The chemical problem at this site is how to cover greasy and charged groups with a single surface. Aromatic and aliphatic side chains lie close to lysines, a glutamate and exposed stretches of backbone, and an antibody has to shield the former without leaving the latter stripped of water and unpartnered. Our target is the molybdopterin synthase sulfur carrier subunit from an unclassified Flavihumibacter, and our binder is an antibody Fv.

Here is the target: MNEQELQIQVFGQLTEVIGKTNINLPYTGTTGQFKTALLQAYPALANNRFVIAVDKQVLQEDGVILPGAKIALLPPFSGG

And here is the starting design: VH: EVQLLESGPELVRLGASVKVSCKASGYTEDLREVYWVKQSHGKSLEWIGYITIELPMKSYNQKFKGKATLTVDKSSSTAFMHLNSLTSEDSAVYYCARLAEDDEDGTLGFYWGQGTSVTVSS VL: DIVMTQAAPSVPVTPGESVSISCRSSKSLYNHGKTAVTYWFLQRPGQSPQLLIYRVSNRASGVPDRFSGSGSGTAFTLRISKVEAEDVGVYYCMQDFEHRITFGGGTKLDVK

A model of the two together, with the target as the first chain:
């Protein structure tokens, strides 16, 4: 069975850090696993703050990522 | 080619409100995010805030909390900035801007609207 | 907030000469693995700003080779080799470290 990929939209200054508005990573089932894979693929994000949204919901704690989920990397928002 | 179109010049009274719009112009992909910037006559640029179209997520420069309100219309991919309780200090040119990849070579760009002049009169 | 300082409000130049415009930040923008997110914009008289340089040193699409950017930490430089008459305007640096955007005060290129 082939590995499914996550499609990730990148916003704000993170677009500048990554150099792209959209990226792909192999599927991971939790936000923790996703963040680990993300930092391995894009080390320039180390020490940058960012927010992960899954299906238009900002996740504060380690959460579940279902196959087909829409992922966004967002800059920190005001009030945070 | 990425282009932004803002609403036209505004002459408004002290204490009134104004709403500035920003949308993609010509053939472009829909807006995903917008930065708003103020430039008072003869002065530097000031960041007002940022909004994403979809979620939306908002960020404000602390100086503009209470003065500016950012909103979107998802169906038209249009971003709006509402300025309230206008004073002479609010007279300025207001820009919207966005990050995008150039369609042809993929280089990252920071694209600005033409600016909206707001003049607050007594 | 990170203050971006362009110490020279104006720089006189003769067409054909080279010039450097400086910008300093009040905190390191490229420290401990963080990527510096700095931009240079040109605002010609009566026009919107236009992007020249992103990510410290990358030229935006369509920007001539005579424009180059460099720097790290707290010190950033825009260099214009062989200035042309069309290069007149105000040059702004900008930073977006952790989404708290600030601009320099601008440096007018005063072409003589």
């Amino acid at each position: 069975m082939n590995e499914q990929e996550l499609q990730i939209q990148v916003f704000g200054q993170l677009t500048e850090v990554i150099g792209k508005t959209n990226i792909n990573l192999p599927y991971t089932g939790t936000t923790g696993q996703f963040k680990t894979a993300l930092l391995q693929a894009y080390p320039a994000l180390a020490n940058n703050r960012f927010v992960i949204a899954v299906d238009k919901q900002v996740l504060q704690e380690d959460g579940v990522i279902l196959p087909g989920a829409k992922i966004a990397l967002l800059p920190p928002f005001s009030g945070g | 080619e990425v282009q932004l179109l803002e609403s036209g010049p505004e002459l408004v009274r002290l204490g009134a409100s104004v709403k500035v719009s920003c949308k993609a112009s010509g053939y472009t992909e829909d807006l995903r995010e917008v930065y708003w910037v103020k430039q008072s006559h003869g002065k530097s640029l000031e960041w007002i805030g940022y909004i994403t179209i979809e979620l939306p997520m908002k960020s404000y420069n602390q100086k503009f909390k209470g003065k500016a309100t950012l909103t979107v219309d998802k169906s038209s991919s249009t971003a709006f900035m509402h300025l309230n309780s206008l004073t002479s200090e609010d007279s300025a040119v207001y820009y919207c801007a966005r990050l995008a990849e150039d369609d042809e070579d993929g280089t990252l760009g920071f694209y600005w609207g033409q600016g909206t002049s707001v003049t607050v009169s007594s | 907030d990170i203050v971006m300082t362009q110490a020279a409000p104006s720089v006189p130049v003769t067409p054909g000469e080279s010039v450097s415009i400086s910008c300093r930040s009040s905190k390191s923008l490229y420290n401990h693995g963080k990527t510096a997110v700095t931009y240079w914009f040109l605002q010609r008289p009566g026009q919107s700003p236009q992007l020249l340089i992103y990510r410290v040193s990358n030229r935006a699409s369509g920007v001539p080779d005579r424009f180059s950017g460099s720097g790290s930490g707290t010190a950033f430089t825009l260099r214009i080799s062989k200035v042309e008459a069309e290069d007149v305007g105000v040059y702004y640096c900008m930073q977006d470290f952790e989404h708290r955007i600030t601009f320099g005060g601008g440096t007018k290129l005063d072409v003589k």

Every structure and outcome I describe comes from a computational model of the interface, and none from a laboratory measurement. H: and L: mark the heavy and light chains, and residues without a prefix belong to the target. Numbering runs sequentially along each chain and follows no antibody convention.

At the start, CDR-H1 and CDR-H2 gather around Phe11, with CDR-H2 extending to Leu74 and Phe77. CDR-H3 runs from Gly12 to Thr21, and the light chain meets Glu16, Asn47 and Pro75. We compare each candidate with the best design so far, which I call the template.

We begin with H:L55N, in CDR-H2. Against the target, this candidate is predicted to perform far worse than the template. H:Leu55 rests against Lys56 and Leu74, whereas with asparagine the model cannot place the binder reliably, so we have no new contacts to inspect. My inference is that a small polar amide makes a poor cover for a leucine and the hydrocarbon stem of a lysine. We keep the starting design.

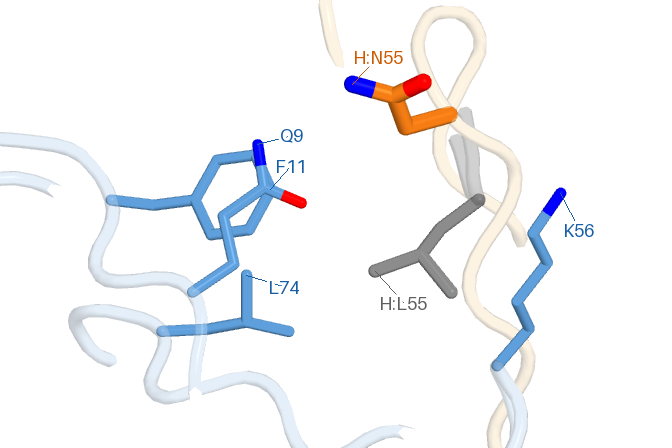
H:L55N beside Phe11, Lys56 and Leu74, with the old side chain gray, the new one orange and the target's residues blue, as in all the close-ups. In every panel, a dashed line is a polar contact in that particular model; the discussion ignores those that don't recur across predictions.

Bearing H:E101S in CDR-H3 and L:R55H in CDR-L2, the binder is expected to bind less strongly. In the template, H:Glu101 lies along Lys20 and Thr21 and hydrogen-bonds to the Thr21 backbone, while L:Arg55 contacts and hydrogen-bonds to Glu16. Again the binding geometry is uncertain. Both replacements are shorter, and histidine is mostly uncharged, so either could weaken an attachment point. Neither is retained.

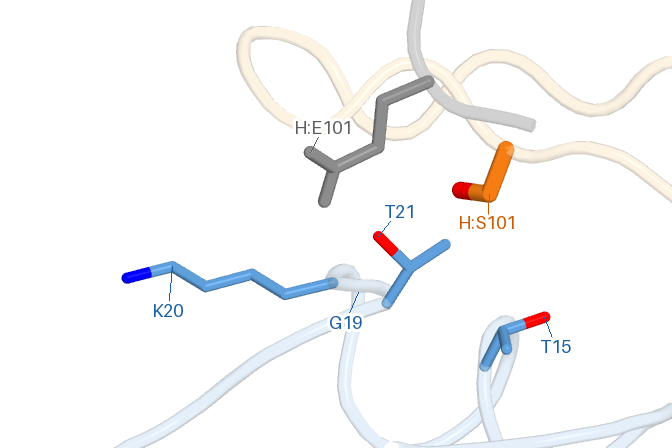
H:E101S with Thr15, Gly19, Lys20 and Thr21.

For H:L55F together with H:E101L, the predicted outcome is a gain of affinity. H:Phe55 keeps the leucine's contacts with Lys56 and Leu74 and adds Phe11, Ala53 and Ala72, as we might expect of a broad ring on a largely nonpolar patch. H:Leu101 gives up the glutamate's hydrogen bond but spreads across Thr15, Gly19, Lys20 and Thr21. Nearby, H:Asp103 now contacts Lys20 and hydrogen-bonds to Thr21, although H:Leu108 loses Thr15 and L:Arg55 loses a bond to the Glu16 backbone. Broader nonpolar coverage plausibly helps, but we cannot divide the credit. Both mutations enter the template.

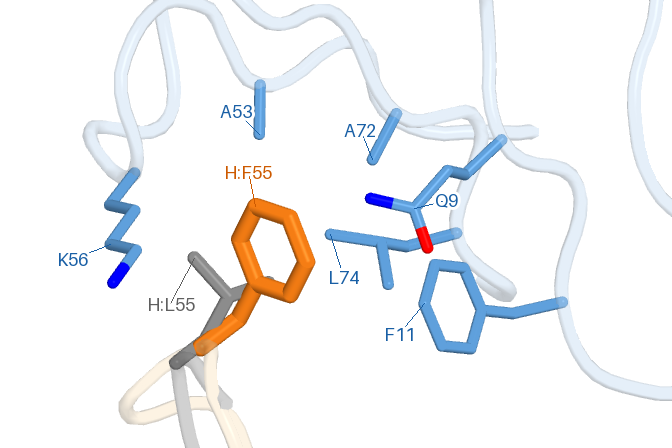
H:L55F among Phe11, Ala53, Lys56, Ala72 and Leu74.

With L:G33S introduced in CDR-L1 and L:H99L in CDR-L3, the computed affinity rises. L:Gly33 has no lasting contact, and the serine only grazes Asn47. L:His99 touches Gln13, Pro75 and Pro76, of which the leucine keeps just Pro75. Notice the neighbor, though: L:Glu98 now meets Pro76 and forms a salt bridge with Arg49. The benefit may therefore be indirect, through the way the loop sits, and either mutation could be responsible. We carry both forward.

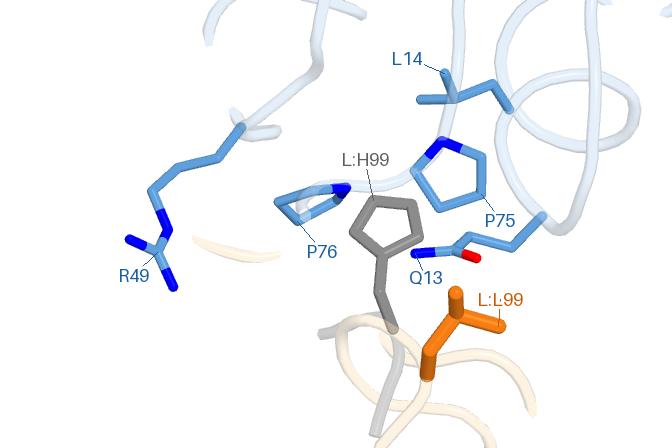
L:H99L near Gln13, Arg49, Pro75 and Pro76.

Our model estimates that H:L99R, in CDR-H3, boosts binding by a large margin. The leucine touches only Gly12. Arginine keeps that contact, extends along Gln13 and forms a salt bridge with Glu16 on the target's helix. H:Leu101 also picks up Glu16, and the H:Asp103 backbone gains a hydrogen bond to Lys20. Here a single mutation accounts for the result, probably because its long stem preserves the packing while its positive tip reaches the carboxylate. This candidate becomes the template.

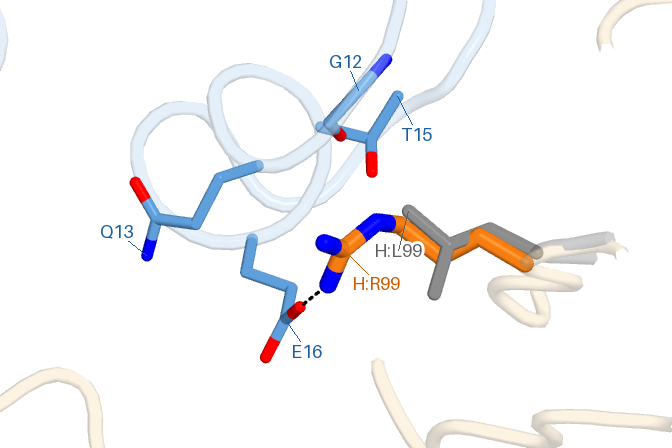
H:L99R with Gly12, Gln13, Thr15 and Glu16.

The pair H:Y35G and H:Y50F leaves the binder's predicted hold looser than the template's. H:Tyr35, in CDR-H1, only brushes Gly12 and Gln13, and glycine loses even that. In CDR-H2, H:Phe50 keeps the tyrosine's contact with Pro75 and adds Phe77. Elsewhere, H:Tyr60 gains a hydrogen bond to Ser78, while H:Asp103 loses its bond to Lys20. These contacts do not clearly explain the loss. Removing the ring at H:35 may deprive the loops of support, but the missing hydroxyl at H:50 could also matter. The template stands.

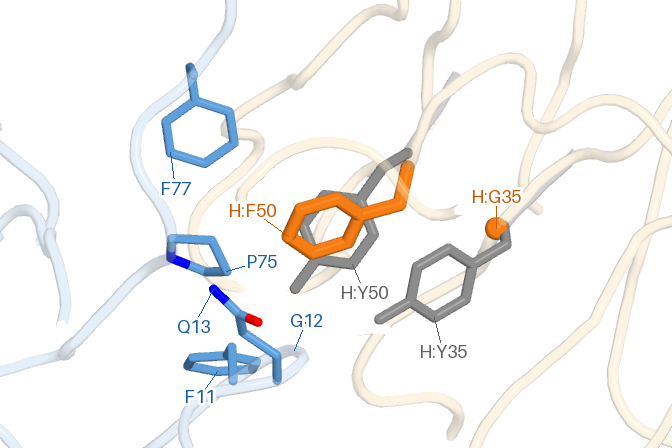
H:Y50F and H:Y35G around Gly12, Gln13, Pro75 and Phe77.

A candidate with H:L101N and H:D103S, both in CDR-H3, is predicted to perform worse than the template. H:Asn101 hydrogen-bonds to Thr21 but gives up the leucine's coverage of Thr15, Glu16, Gly19 and Lys20. H:Ser103 keeps none of the aspartate's interactions with Lys20 and Thr21, and other contacts shift, including the loss of Pro75 by H:Tyr50. It seems that the new hydrogen bonds cannot repay the combined loss of packing and polar anchoring. We discard the pair.

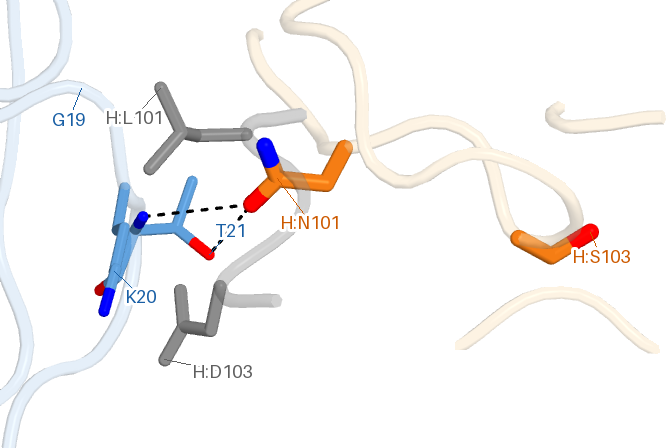
H:L101N and H:D103S by Gly19, Lys20 and Thr21, with the old binder superimposed on the new pose.

Carrying H:Y50N and H:D103Y, the binder is expected to bind far less strongly. H:Asn50 no longer reaches Pro75, and H:Tyr103 finds no stable partner in place of the aspartate's hydrogen bonds to Lys20 and Thr21. H:Arg32 gains contact with Thr21, while H:Phe55 loses Phe11 and H:Leu101 loses Glu16. I read this as a binder that shifts when separate footholds go at once, though we cannot say which matters more. Neither mutation stays.

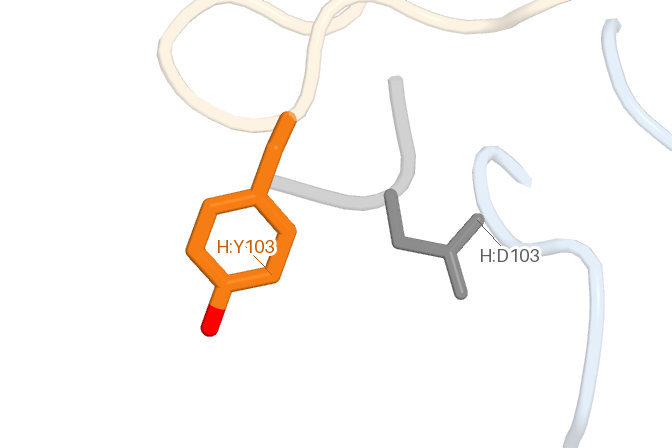
H:D103Y, with the old binder superimposed on the new pose and no target residue near enough to draw.

For H:T52R in CDR-H2, combined with L:R55D, the prediction is a large loss of affinity. In the template, H:Thr52 sits against Phe11 and L:Arg55 forms a salt bridge with Glu16. The candidate has no dependable pose, so we can only reason from chemistry. Arginine brings bulk and charge to a nonpolar contact, and aspartate replaces attraction to Glu16 with possible repulsion. Either might suffice, and the template is unchanged.

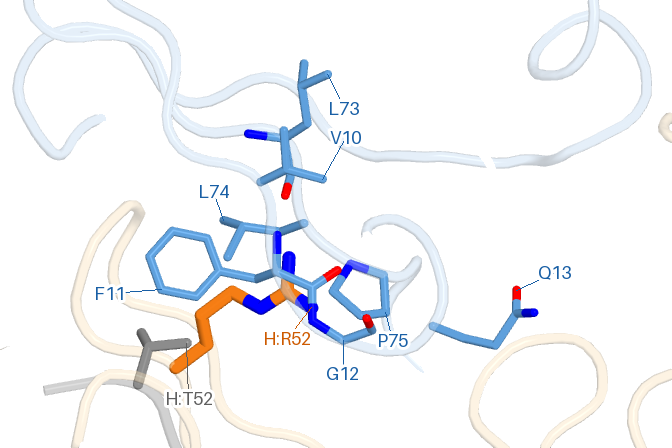
H:T52R near Phe11, Gly12, Leu74 and Pro75, with the candidate superimposed on the earlier design's pose.

With H:T52I introduced alone, the modelled affinity holds about steady. Isoleucine, branched like threonine, keeps Phe11 and adds Leu74. The position apparently accepts a modest nonpolar side chain, but the extra contact brings no clear advantage, so we keep threonine.

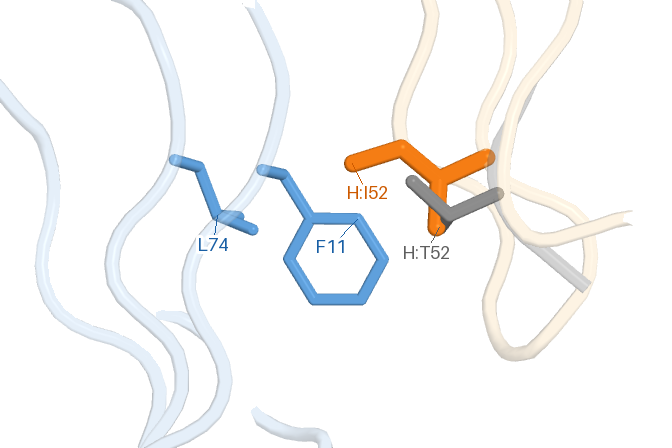
H:T52I with Phe11 and Leu74.

Our model estimates that H:L108S in CDR-H3, with L:Y39F in CDR-L1, leaves binding essentially unchanged. Both positions face Glu16. H:Ser108 replaces the leucine's packing with a hydrogen bond, while L:Phe39 keeps the tyrosine's packing and loses its hydrogen bond. The glutamate thus swaps one hydroxyl partner for another, which may be why the result is level. We adopt neither.

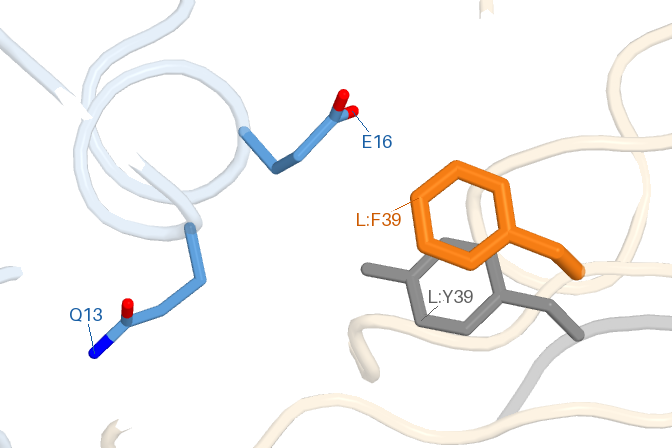
L:Y39F with Gln13 and Glu16.

L:H32Q, in CDR-L1, leaves the predicted hold much as it is. The histidine touches Asn47, and glutamine makes no persistent contact with the target. That suggests this particular contact contributes little. With nothing gained, histidine stays.

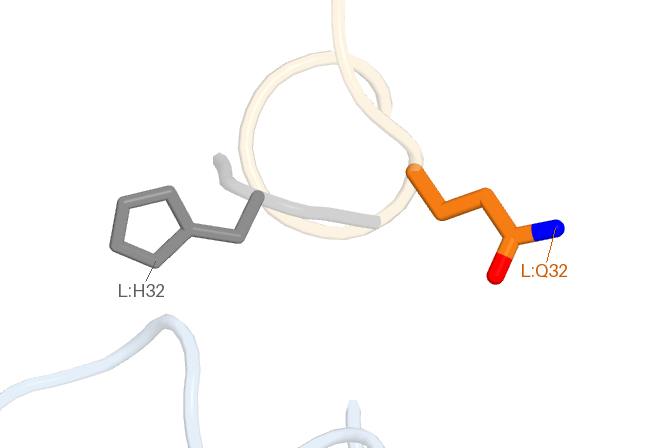
L:H32Q, with the old binder superimposed on the new pose and no target residue within drawing range.

Against the target, the H:Y50P candidate is predicted to perform worse than the template. Proline loses the tyrosine's contact with Pro75, and the effect spreads: L:Leu99 also leaves Pro75, and L:Glu98 loses its packing against Arg49 and Pro76. H:Arg32 gains Thr21, as it does in the H:Y50N candidate. The aromatic ring may help seat this whole side of the interface, although proline could also distort the binder's backbone. We keep tyrosine.

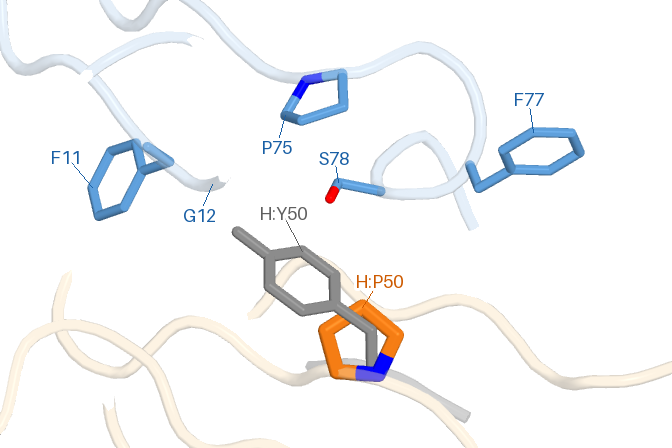
H:Y50P near Phe11, Gly12, Pro75 and Phe77.

Bearing H:F55Y and H:D103N, the binder is expected to bind with about the same strength. H:Tyr55 covers Phe11, Lys56 and Ala72 just as phenylalanine does. H:Asn103 preserves the aspartate's hydrogen bonds to Lys20 and Thr21, losing only the packing against Lys20. So shape and hydrogen bonding appear to matter more than charge at H:103. The template remains as it is.

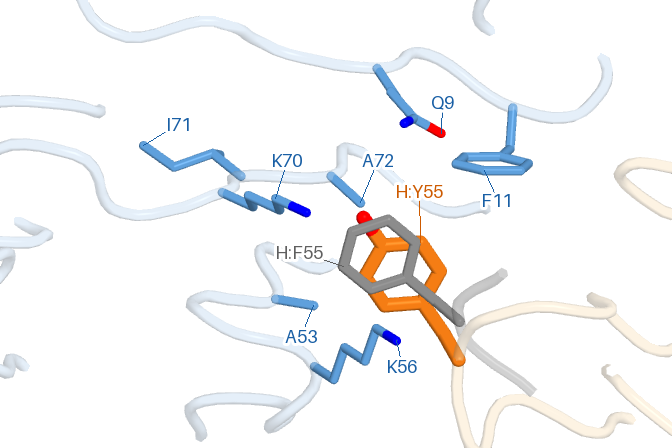
H:F55Y among Phe11, Lys56, Lys70 and Ala72.

For H:F55Y with H:R99W, the predicted outcome is a loss of affinity. H:Tyr55 keeps the ring's contacts, adds Ala53 and hydrogen-bonds to Gln9. H:Trp99 lies against Gly12, Thr15 and Glu16 and bonds to the Gly12 backbone, but gives up the arginine's salt bridge and its contact with Gln13. Since H:Tyr55 appears tolerated in the previous candidate, I suspect the tryptophan: a neutral ring can touch Glu16 but cannot balance its charge. Neither mutation is kept.

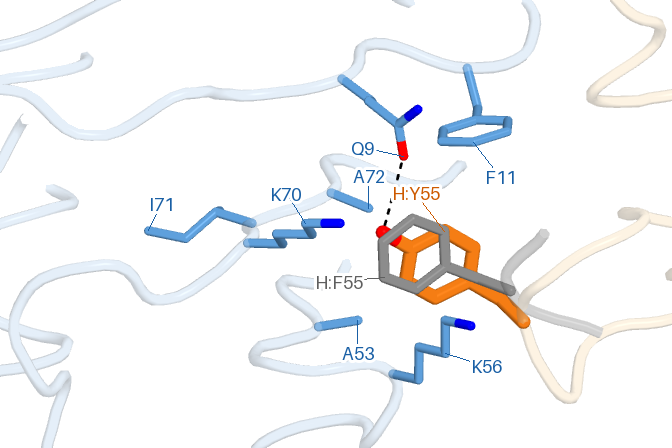
H:F55Y beside Gln9, Phe11, Ala53, Lys56 and Ala72.

The best design overall is therefore the template that carries H:L55F, H:E101L, L:G33S, L:H99L and H:L99R. It is predicted to bind far better than the starting design, and the model is confident in its interface.

Here is its sequence: VH: EVQLLESGPELVRLGASVKVSCKASGYTEDLREVYWVKQSHGKSLEWIGYITIEFPMKSYNQKFKGKATLTVDKSSSTAFMHLNSLTSEDSAVYYCARRALDDEDGTLGFYWGQGTSVTVSS VL: DIVMTQAAPSVPVTPGESVSISCRSSKSLYNHSKTAVTYWFLQRPGQSPQLLIYRVSNRASGVPDRFSGSGSGTAFTLRISKVEAEDVGVYYCMQDFELRITFGGGTKLDVK

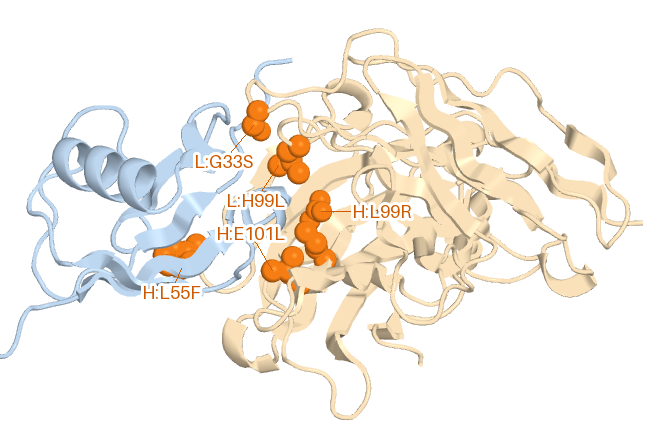
The whole final complex, with the target pale blue, the binder pale orange and the side chains that differ from the start as orange spheres.

So what does this target want? The predictions most clearly favor a long, positive side chain at H:99 to pair with Glu16, which L:Arg55 and L:Tyr39 also engage. Over Phe11, Lys56 and Ala72, they favor an aromatic ring at H:55, with threonine or isoleucine beside it at H:52. Along Thr15 to Thr21, they favor leucine at H:101 for packing and aspartate or asparagine at H:103 for hydrogen bonds. Around Pro75, they favor tyrosine at H:50 and a CDR-L3 that brings L:Glu98 to Arg49. Much of that rests on paired mutations, so the individual preferences are less certain than the overall pattern.

The predictions argue against asparagine at H:55 and proline at H:50. More tentatively, they argue against a bulky charge at H:52, removing the ring at H:35, or giving up either arginine facing Glu16. There seems to be more freedom at L:32, and at H:108 and L:39 when they change together. What the predictions favor is a binder that covers the nonpolar patch, supplies hydrogen bonds to Thr21 and meets Glu16 with positive charge.